# Fitting an antibody to a mixed surface on CutC

Charged side chains, polar groups and exposed backbone sit beside hydrophobic patches at this site on CutC, a copper homeostasis protein from Ligilactobacillus. A binder has to make up for the water it displaces from each. Which side chains do that best?

Target sequence: MIFKDTRVNSLSELVNVIKQGTHRVTLKNHEATVSKGFMAEAIKYAHEHDVSVNVVINIPTETSYQYSDIEIKALEADIFEAQALGADSIEFLALNEDGSFDVETADQFLAACGGMEGTINLSNIQFTNDQLEKIAEWVEKKQISRVYTDNDSTDELIKLKEVLPNIVPATISLEAAEKLEFKQIQL

Starting antibody Fv: VH: EVQLVQSGAEVKKPGDSLKISCKGSGYNFDDSAVGWVRQKPGKGLEWMGIIDLYLDIKRYSPSSLGQVSISVDKSISTAYLQWSSLKASDTAMYYCARAKYLEESGRLRSHFAYWGQGTLVTVSS VL: QSVLTQPPSVSAAPGQKVTISCSGSNSNVGYGRFSWYQQLPETAPKLLIYENDKRPSGIPDRFSGSKSGTSATLGITGLQTGDEADYYCGTGPSFSLKTVFGTGTKVTVL

This is the structural model for those sequences.
Amino acid sequence: MIFKDTRVNSLSELVNVIKQGTHRVTLKNHEATVSKGFMAEAIKYAHEHDVSVNVVINIPTETSYQYSDIEIKALEADIFEAQALGADSIEFLALNEDGSFDVETADQFLAACGGMEGTINLSNIQFTNDQLEKIAEWVEKKQISRVYTDNDSTDELIKLKEVLPNIVPATISLEAAEKLEFKQIQL
Amino acid sequence: EVQLVQSGAEVKKPGDSLKISCKGSGYNFDDSAVGWVRQKPGKGLEWMGIIDLYLDIKRYSPSSLGQVSISVDKSISTAYLQWSSLKASDTAMYYCARAKYLEESGRLRSHFAYWGQGTLVTVSS
Amino acid sequence: QSVLTQPPSVSAAPGQKVTISCSGSNSNVGYGRFSWYQQLPETAPKLLIYENDKRPSGIPDRFSGSKSGTSATLGITGLQTGDEADYYCGTGPSFSLKTVFGTGTKVTVL
């Protein structure tokens, strides 16, 4: 069976998808980190039903994932809170001004995780092949659990899986994911 | 009945390569996970890593990452632990263990219910 | 990696009770259920307790477990000479593949 990860923006959505048999929920407030109260109640309910909780760590900006120092500190504090509340993983991305992957900020976020797993989301970002190879090297070195993609091209997904074996498609059907032999999907 | 049978003891020198094995039987190998645990002489148990065959993922401890490789051959229900270059500090007993899978949940692992008999690896000049 | 601290040794006379603590830290928040393993001399570990307080078939009820926060306790009542062994706790995040063993406790029967 394929492992299902479901994005939710509300507690009512969370309850519904858990009743429908999701294995993980990804918590977001549109593209931003959810409130502490939302996070606390979501984790409590999900864990009572044996469902894993992934928390999006983001402040939406005009140049997505390019953060100021004060924003990095705020996001780090959000990661500490997620850890304290018992979340299972976080999802993030950080970019340099030139659009390359910001390893220094990513490592800082991972250091805040404690026992949580790190995940990254490459959606809405076009990376060169050289950039993807550097991301893949970092992903392996840091044992990143999942890499989400909004790529929906069969040919491109096959190429991504060769470079990033832990890629999780987020914009294809369950049937397409099974045909391509993905073990996890984000719905 | 569930069994994990490991390859025999090894005497090696620093710099040698080595691959030790753990063959599982009496259960569905492809729906399980195999962990590796080492015990250095006179020391406690140390988790080295795990391979989960249900989700096709691996995880290593910080001390094992980049030092050893975990792999499987599903066709013969066998897991492997492999070094490209042994060190004297790799002298230890190595156990494989089966992690029990929880089928109806998002839980991945909870405990090691079944253990191999161990493979003693001695690395000395 | 997180550390689970156990006392290095405990001892008691036959028939008595011993308890073994397994202490986690704040970095273990969200860690799942505890397990306990017995390792008799020169043998592989054997599972004694899983999911904090459950016993596998064949483990006598004089072995018991409990969890409180990030810490766990193993109890052995009616201590027997055959219980002389090393004991390890184990835990990890419920939804990840990570595992941590405790530092180990030697039980001596006096």

All structures and binding outcomes here are computed predictions, with no measurements behind them. H: and L: mark the antibody's heavy and light chains, each numbered sequentially, while target residues have no prefix. The parent is the best design so far.

## Trial 1: CDR-H2

Does H:Ile57Gln make the antibody a worse binder?

Prediction: No, it binds better.

Isoleucine has no steady target contact, whereas glutamine hydrogen-bonds to the Ser145 backbone. H:Arg59 loses its bond to Ser145, and L:Lys98 gains one to the Gly115 backbone. An amide probably suits this polar spot better than a hydrocarbon. The mutation joins the parent.

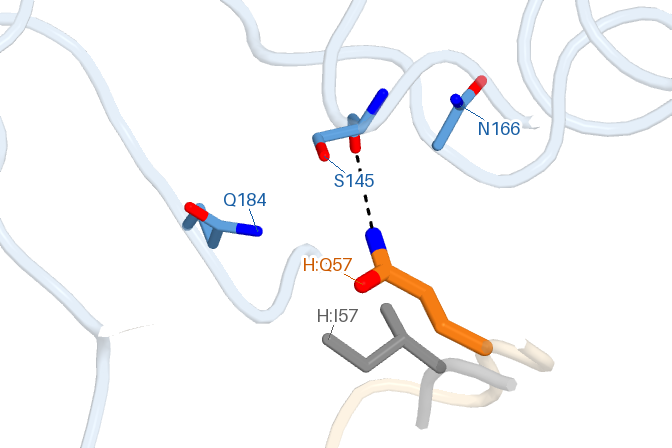
H:Ile57Gln near Ser145, Asn166 and Gln184, with the old side chain gray, the new one orange and target residues blue. Each close-up shows one of several predicted models, with close polar atoms joined by dashes; the discussion ignores those that don't recur across predictions.

## Trial 2: CDR-H2 and CDR-L3

Suppose H:Arg59Tyr and L:Phe95Lys are introduced. What happens to binding?

Prediction: It likely weakens sharply.

In the parent, H:Arg59 forms a salt bridge with Glu117 and contacts Gln143, while L:Phe95 nestles against His47, Asp50, Val51, Ser52 and Asp88. The mutant cannot be placed reliably, so its contacts are unknown and either mutation could be responsible.

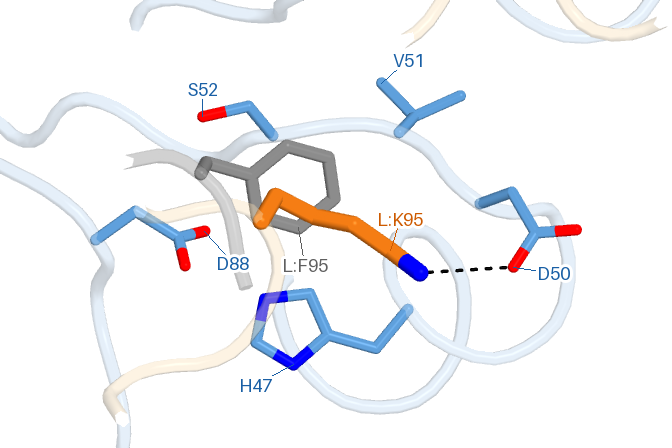
L:Phe95Lys with His47, Asp50, Val51, Ser52 and Asp88.

## Trial 3: CDR-H3

How do H:Tyr101Arg and H:Arg107Tyr affect recognition of the target?

Prediction: Recognition improves.

Position 107 trades a salt bridge with Asp50 for packing against Phe3, His23 and Ser52, plus a hydrogen bond to the His23 backbone. Burying a ring may be worth more than an exposed ion pair. Position 101 has no steady contact either way, though its contribution cannot be separated. Both mutations carry forward.

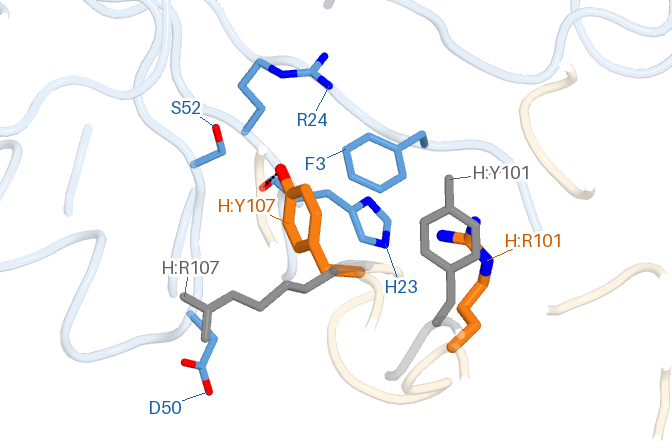
H:Arg107Tyr and H:Tyr101Arg with Phe3, His23, Arg24, Asp50 and Ser52.

## Trial 4: CDR-H3

Is binding worse after H:Ser105Thr and H:Tyr107Arg?

Prediction: Yes, it is worse.

Threonine rests against Asp50, which serine only grazes, and arginine restores the Asp50 salt bridge. Together they apparently fail to replace tyrosine's packing and backbone bond. The parent stands.

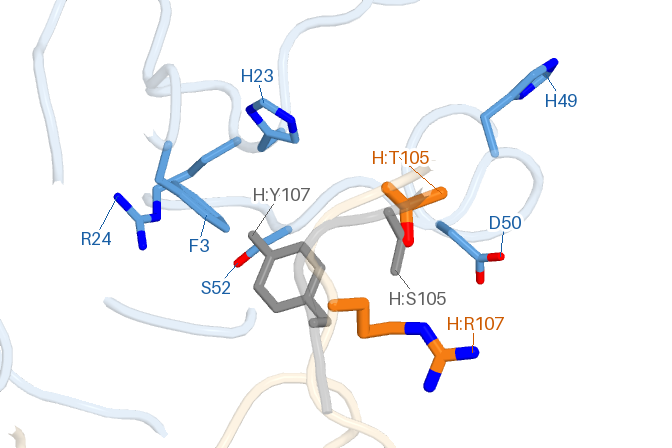
H:Tyr107Arg and H:Ser105Thr with Phe3, His23, Arg24, His49, Asp50 and Ser52.

## Trial 5: CDR-H3

What would H:Tyr107Thr do to binding?

Prediction: It would probably weaken.

Threonine keeps a hydroxyl but merely brushes Asp50, giving up the contacts with Phe3, His23 and Ser52. This single mutation shows that tyrosine matters in the model, probably through its reach and broad ring.

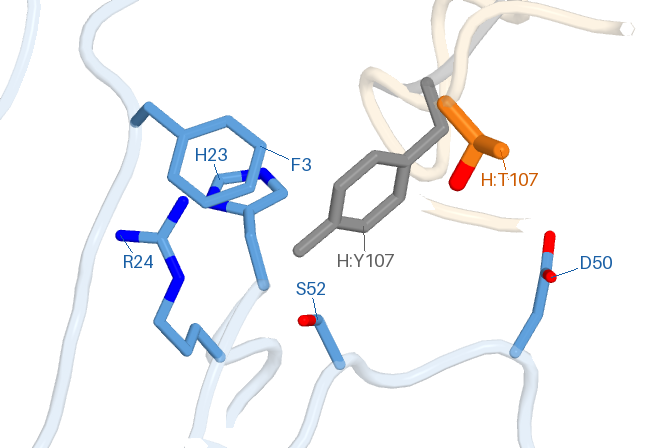
H:Tyr107Thr with Phe3, His23, Arg24, Asp50 and Ser52.

## Trial 6: CDR-H3 and CDR-L1

How well is the target recognised with H:Tyr107Arg and L:Phe34Val?

Prediction: Recognition suffers.

Arginine again swaps tyrosine's contacts for the Asp50 salt bridge. Neither residue at L:34 steadily touches the target, although L:Tyr31 gains a bond to the Ala84 backbone. Losing H:Tyr107 is the likelier cause.

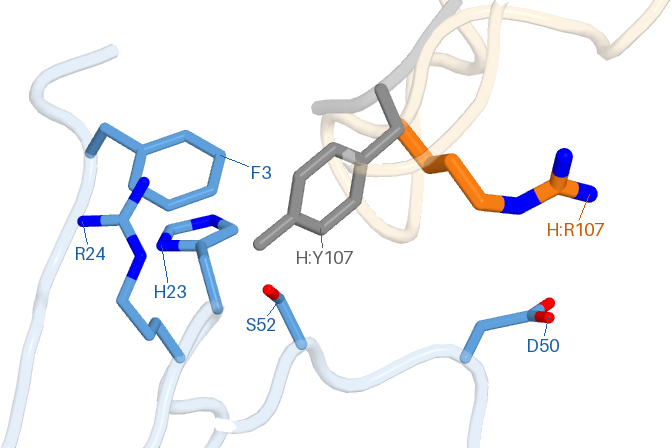
H:Tyr107Arg with Phe3, His23, Arg24, Asp50 and Ser52.

## Trial 7: CDR-L3

Do L:Phe95Ile and L:Ser96Tyr leave a worse binder than the parent?

Prediction: Yes, a much worse one.

The pair removes both the phenylalanine ring and the serine that hydrogen-bonds to Glu117. No dependable binding arrangement emerges, so lost packing or crowding by tyrosine can only be guesses.

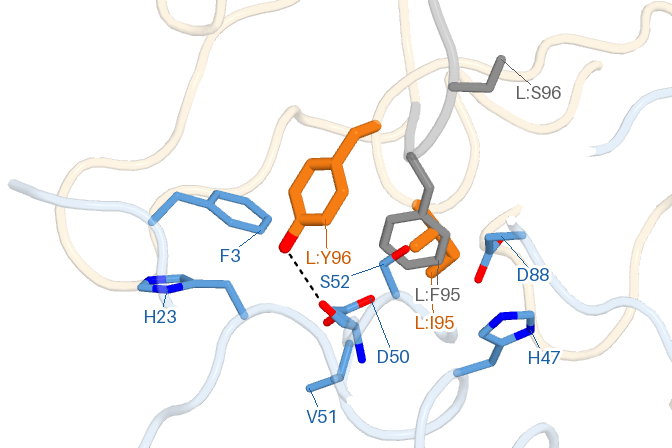
L:Phe95Ile and L:Ser96Tyr with Phe3, His23, His47, Asp50, Val51, Ser52 and Asp88.

## Trial 8: CDR-H2 and CDR-L3

Suppose we introduce H:Tyr54Gln and L:Lys98Thr. How does binding respond?

Prediction: Probably little change at all.

Glutamine lies against Phe3, replacing tyrosine's contacts with Met1 and Lys183. Threonine drops lysine's bond to the Gly115 backbone, and L:Ser96 loses its bond to Glu117. New contacts may compensate: H:Leu55 with Phe3, H:Asp56 with Lys183 and H:Arg59 with Ser145. The parent stays.

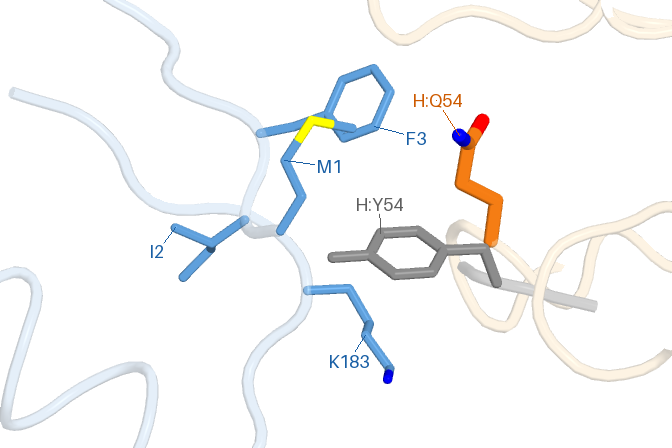
H:Tyr54Gln with Met1, Ile2, Phe3 and Lys183.

## Trial 9: CDR-H2 and CDR-L1

What is the effect of H:Arg59Met and L:Asn26Leu on recognition?

Prediction: It looks essentially the same.

Methionine forfeits the Glu117 salt bridge and only skims Gln143. Leucine settles against Ala84, which asparagine hardly reaches, and H:Leu55 picks up Phe3. Either the salt bridge is worth little or the new packing offsets it. Neither mutation is kept.

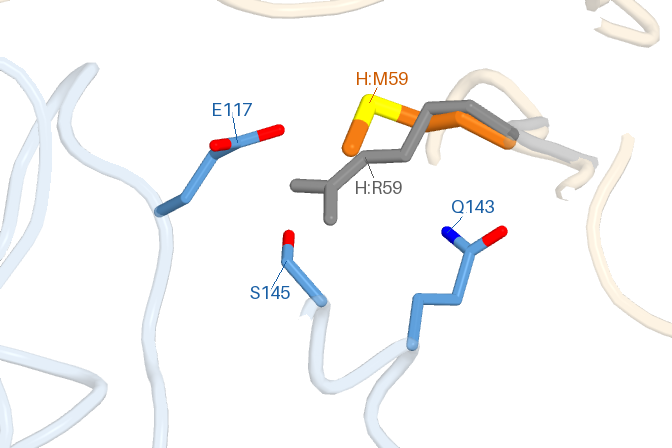
H:Arg59Met with Glu117, Gln143 and Ser145.

## Trial 10: CDR-L1

Does the antibody bind worse after L:Tyr31His?

Prediction: No, it binds about the same.

In this comparison, tyrosine leans on His47 and hydrogen-bonds to its backbone and to Asp50. The shorter histidine has no steady contact. Those interactions seem dispensable, though the contacts alone do not say why. The parent is unchanged.

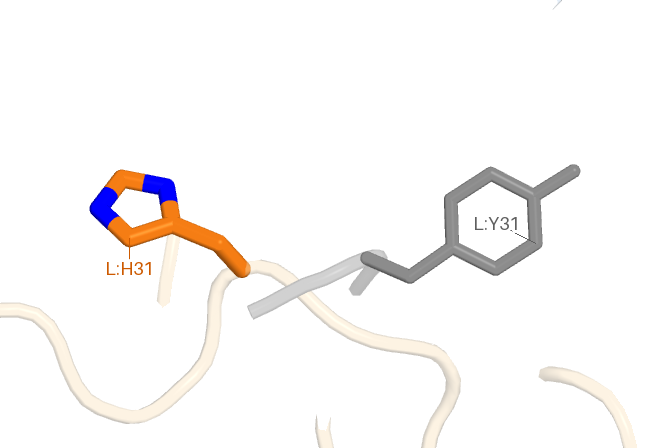
L:Tyr31His, with the old binder overlaid on the new pose and no target residue near enough to draw.

## Trial 11: CDR-H2 and CDR-H3

What happens to binding if H:Gln57Arg and H:Tyr107Arg go in together?

Prediction: It probably weakens greatly.

H:Arg57 replaces glutamine's backbone bond with a Glu117 salt bridge and a bond to Ser145, but sits near the positive Arg146. H:Arg107 again trades tyrosine's contacts for Asp50, and L:Ser96 loses its Glu117 bond. The drop exceeds those in trials 4 and 6, suggesting an added cost from charge repulsion.

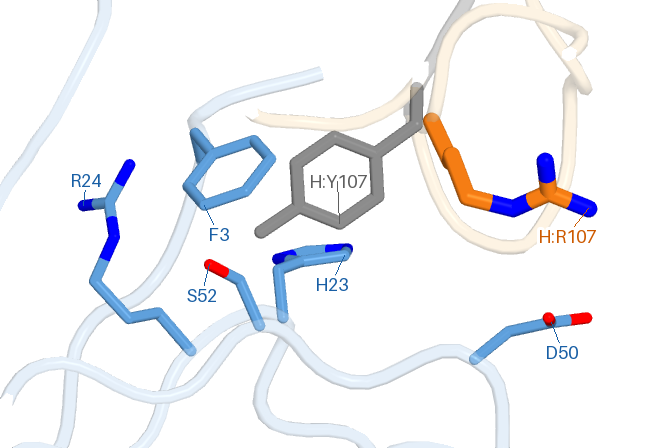
H:Tyr107Arg with Phe3, His23, Arg24, Asp50 and Ser52.

## Trial 12: CDR-L3

How does L:Phe95Ile alone affect recognition?

Prediction: Recognition suffers badly.

Of phenylalanine's partners, isoleucine retains only Ser52. The neighbours shift too: H:Tyr107 leaves Ser52 and L:Ser96 loses its Glu117 bond, and new contacts elsewhere do not make up for it. Hydrophobicity alone appears insufficient, perhaps because a branched chain cannot fill the space of a flat ring.

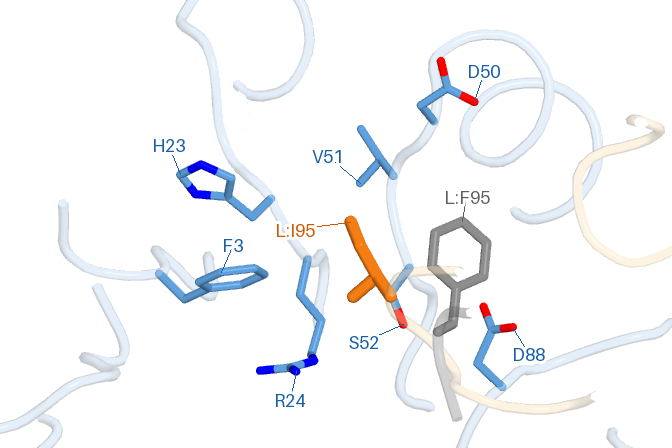
L:Phe95Ile with Phe3, His23, Arg24, Asp50, Val51, Ser52 and Asp88.

## Trial 13: CDR-H3

Is the antibody a worse binder with H:Ser105Thr and H:Ser110Lys?

Prediction: No, it is a better one.

Threonine, with its extra methyl, sits against Asp50 as in trial 4, but now H:Tyr107 remains. Position 110 has no steady contact before or after. The added packing is a plausible cause, though an indirect effect of lysine is possible. Both mutations enter the parent.

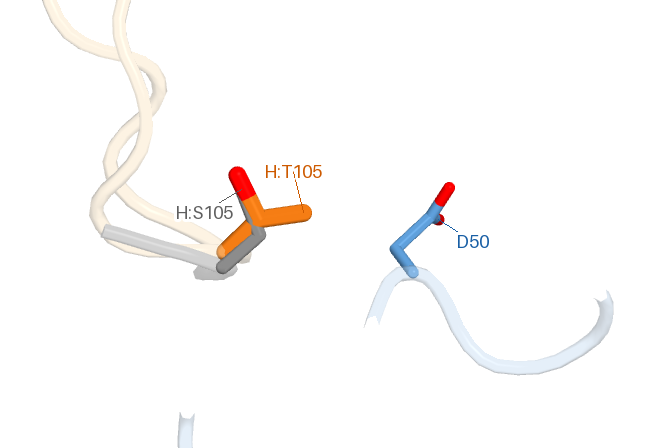
H:Ser105Thr with Asp50.

## Trial 14: CDR-L3

Suppose L:Pro93Trp and L:Phe95Trp are introduced. What becomes of binding?

Prediction: It likely weakens a great deal.

L:Trp93 presses against Gly115, which proline scarcely contacts. L:Trp95 meets Phe3 and Ser52 but abandons His47, Asp50, Val51 and Asp88, while H:Tyr107 loses Phe3 and His23. The larger ring may displace tyrosine, although removing proline could also reshape the loop.

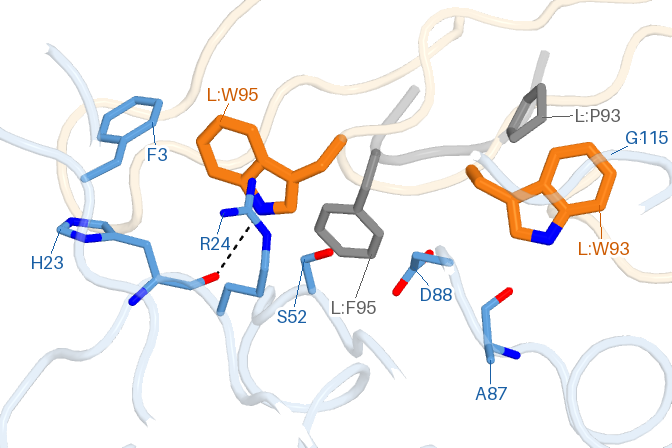
L:Phe95Trp and L:Pro93Trp with Phe3, His23, Arg24, Ser52, Ala87, Asp88 and Gly115.

## Trial 15: CDR-H3

What does H:Gly106Glu do to recognition?

Prediction: Recognition declines.

Glycine lightly touches Met1, Phe3 and His23, and glutamate finds no steady partner. The contacts explain little, but the loop may need glycine's flexibility beside H:Tyr107. The mutation is dropped.

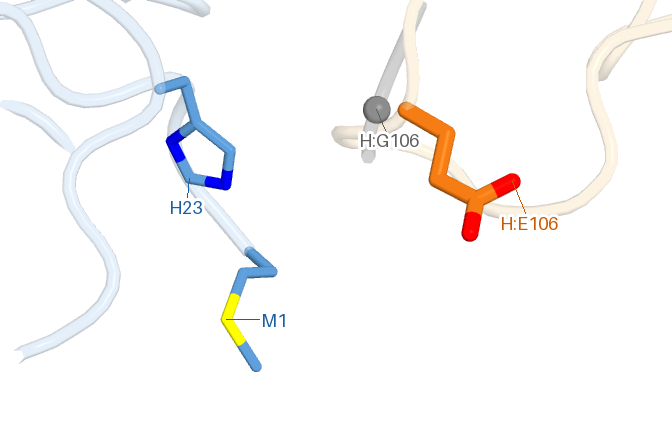
H:Gly106Glu with Met1 and His23.

## What this target wants

The best design comes from trial 13 and carries H:Ile57Gln, H:Tyr101Arg, H:Ser105Thr, H:Arg107Tyr and H:Ser110Lys. It is predicted to bind far better than the start, with a confidently modelled interface.

Final sequence: VH: EVQLVQSGAEVKKPGDSLKISCKGSGYNFDDSAVGWVRQKPGKGLEWMGIIDLYLDQKRYSPSSLGQVSISVDKSISTAYLQWSSLKASDTAMYYCARAKRLEETGYLRKHFAYWGQGTLVTVSS VL: QSVLTQPPSVSAAPGQKVTISCSGSNSNVGYGRFSWYQQLPETAPKLLIYENDKRPSGIPDRFSGSKSGTSATLGITGLQTGDEADYYCGTGPSFSLKTVFGTGTKVTVL

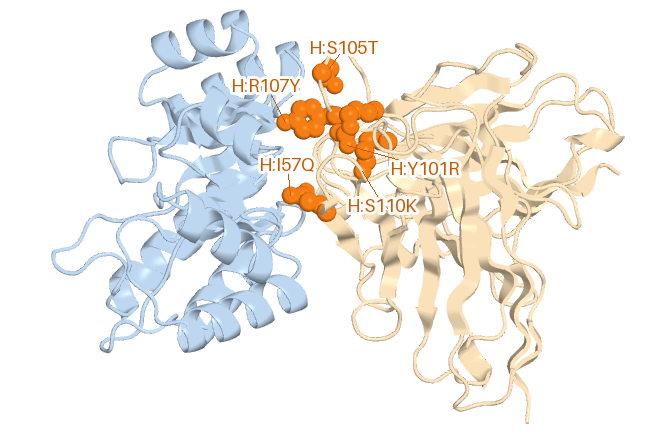
The final complex, with the target pale blue, the binder pale orange and side chains that differ from the start as orange spheres.

The predictions favor two aromatic anchors: phenylalanine at L:95, against His47, Asp50, Val51, Ser52 and Asp88, and tyrosine at H:107, against Phe3, His23 and Ser52. Around them, they favor a neutral amide at H:57 for the Ser145 backbone, glycine at H:106 and, more tentatively, threonine at H:105 against Asp50. L:Tyr31 tolerates histidine, and H:54, H:59 and L:98 look adaptable, at least in the pairs tried.

They discourage shrinking or replacing either anchor, and placing positive charge near Arg146. Despite the acidic Asp50 and Glu117, every design that trades H:Tyr107 for a salt bridge is predicted to bind less well.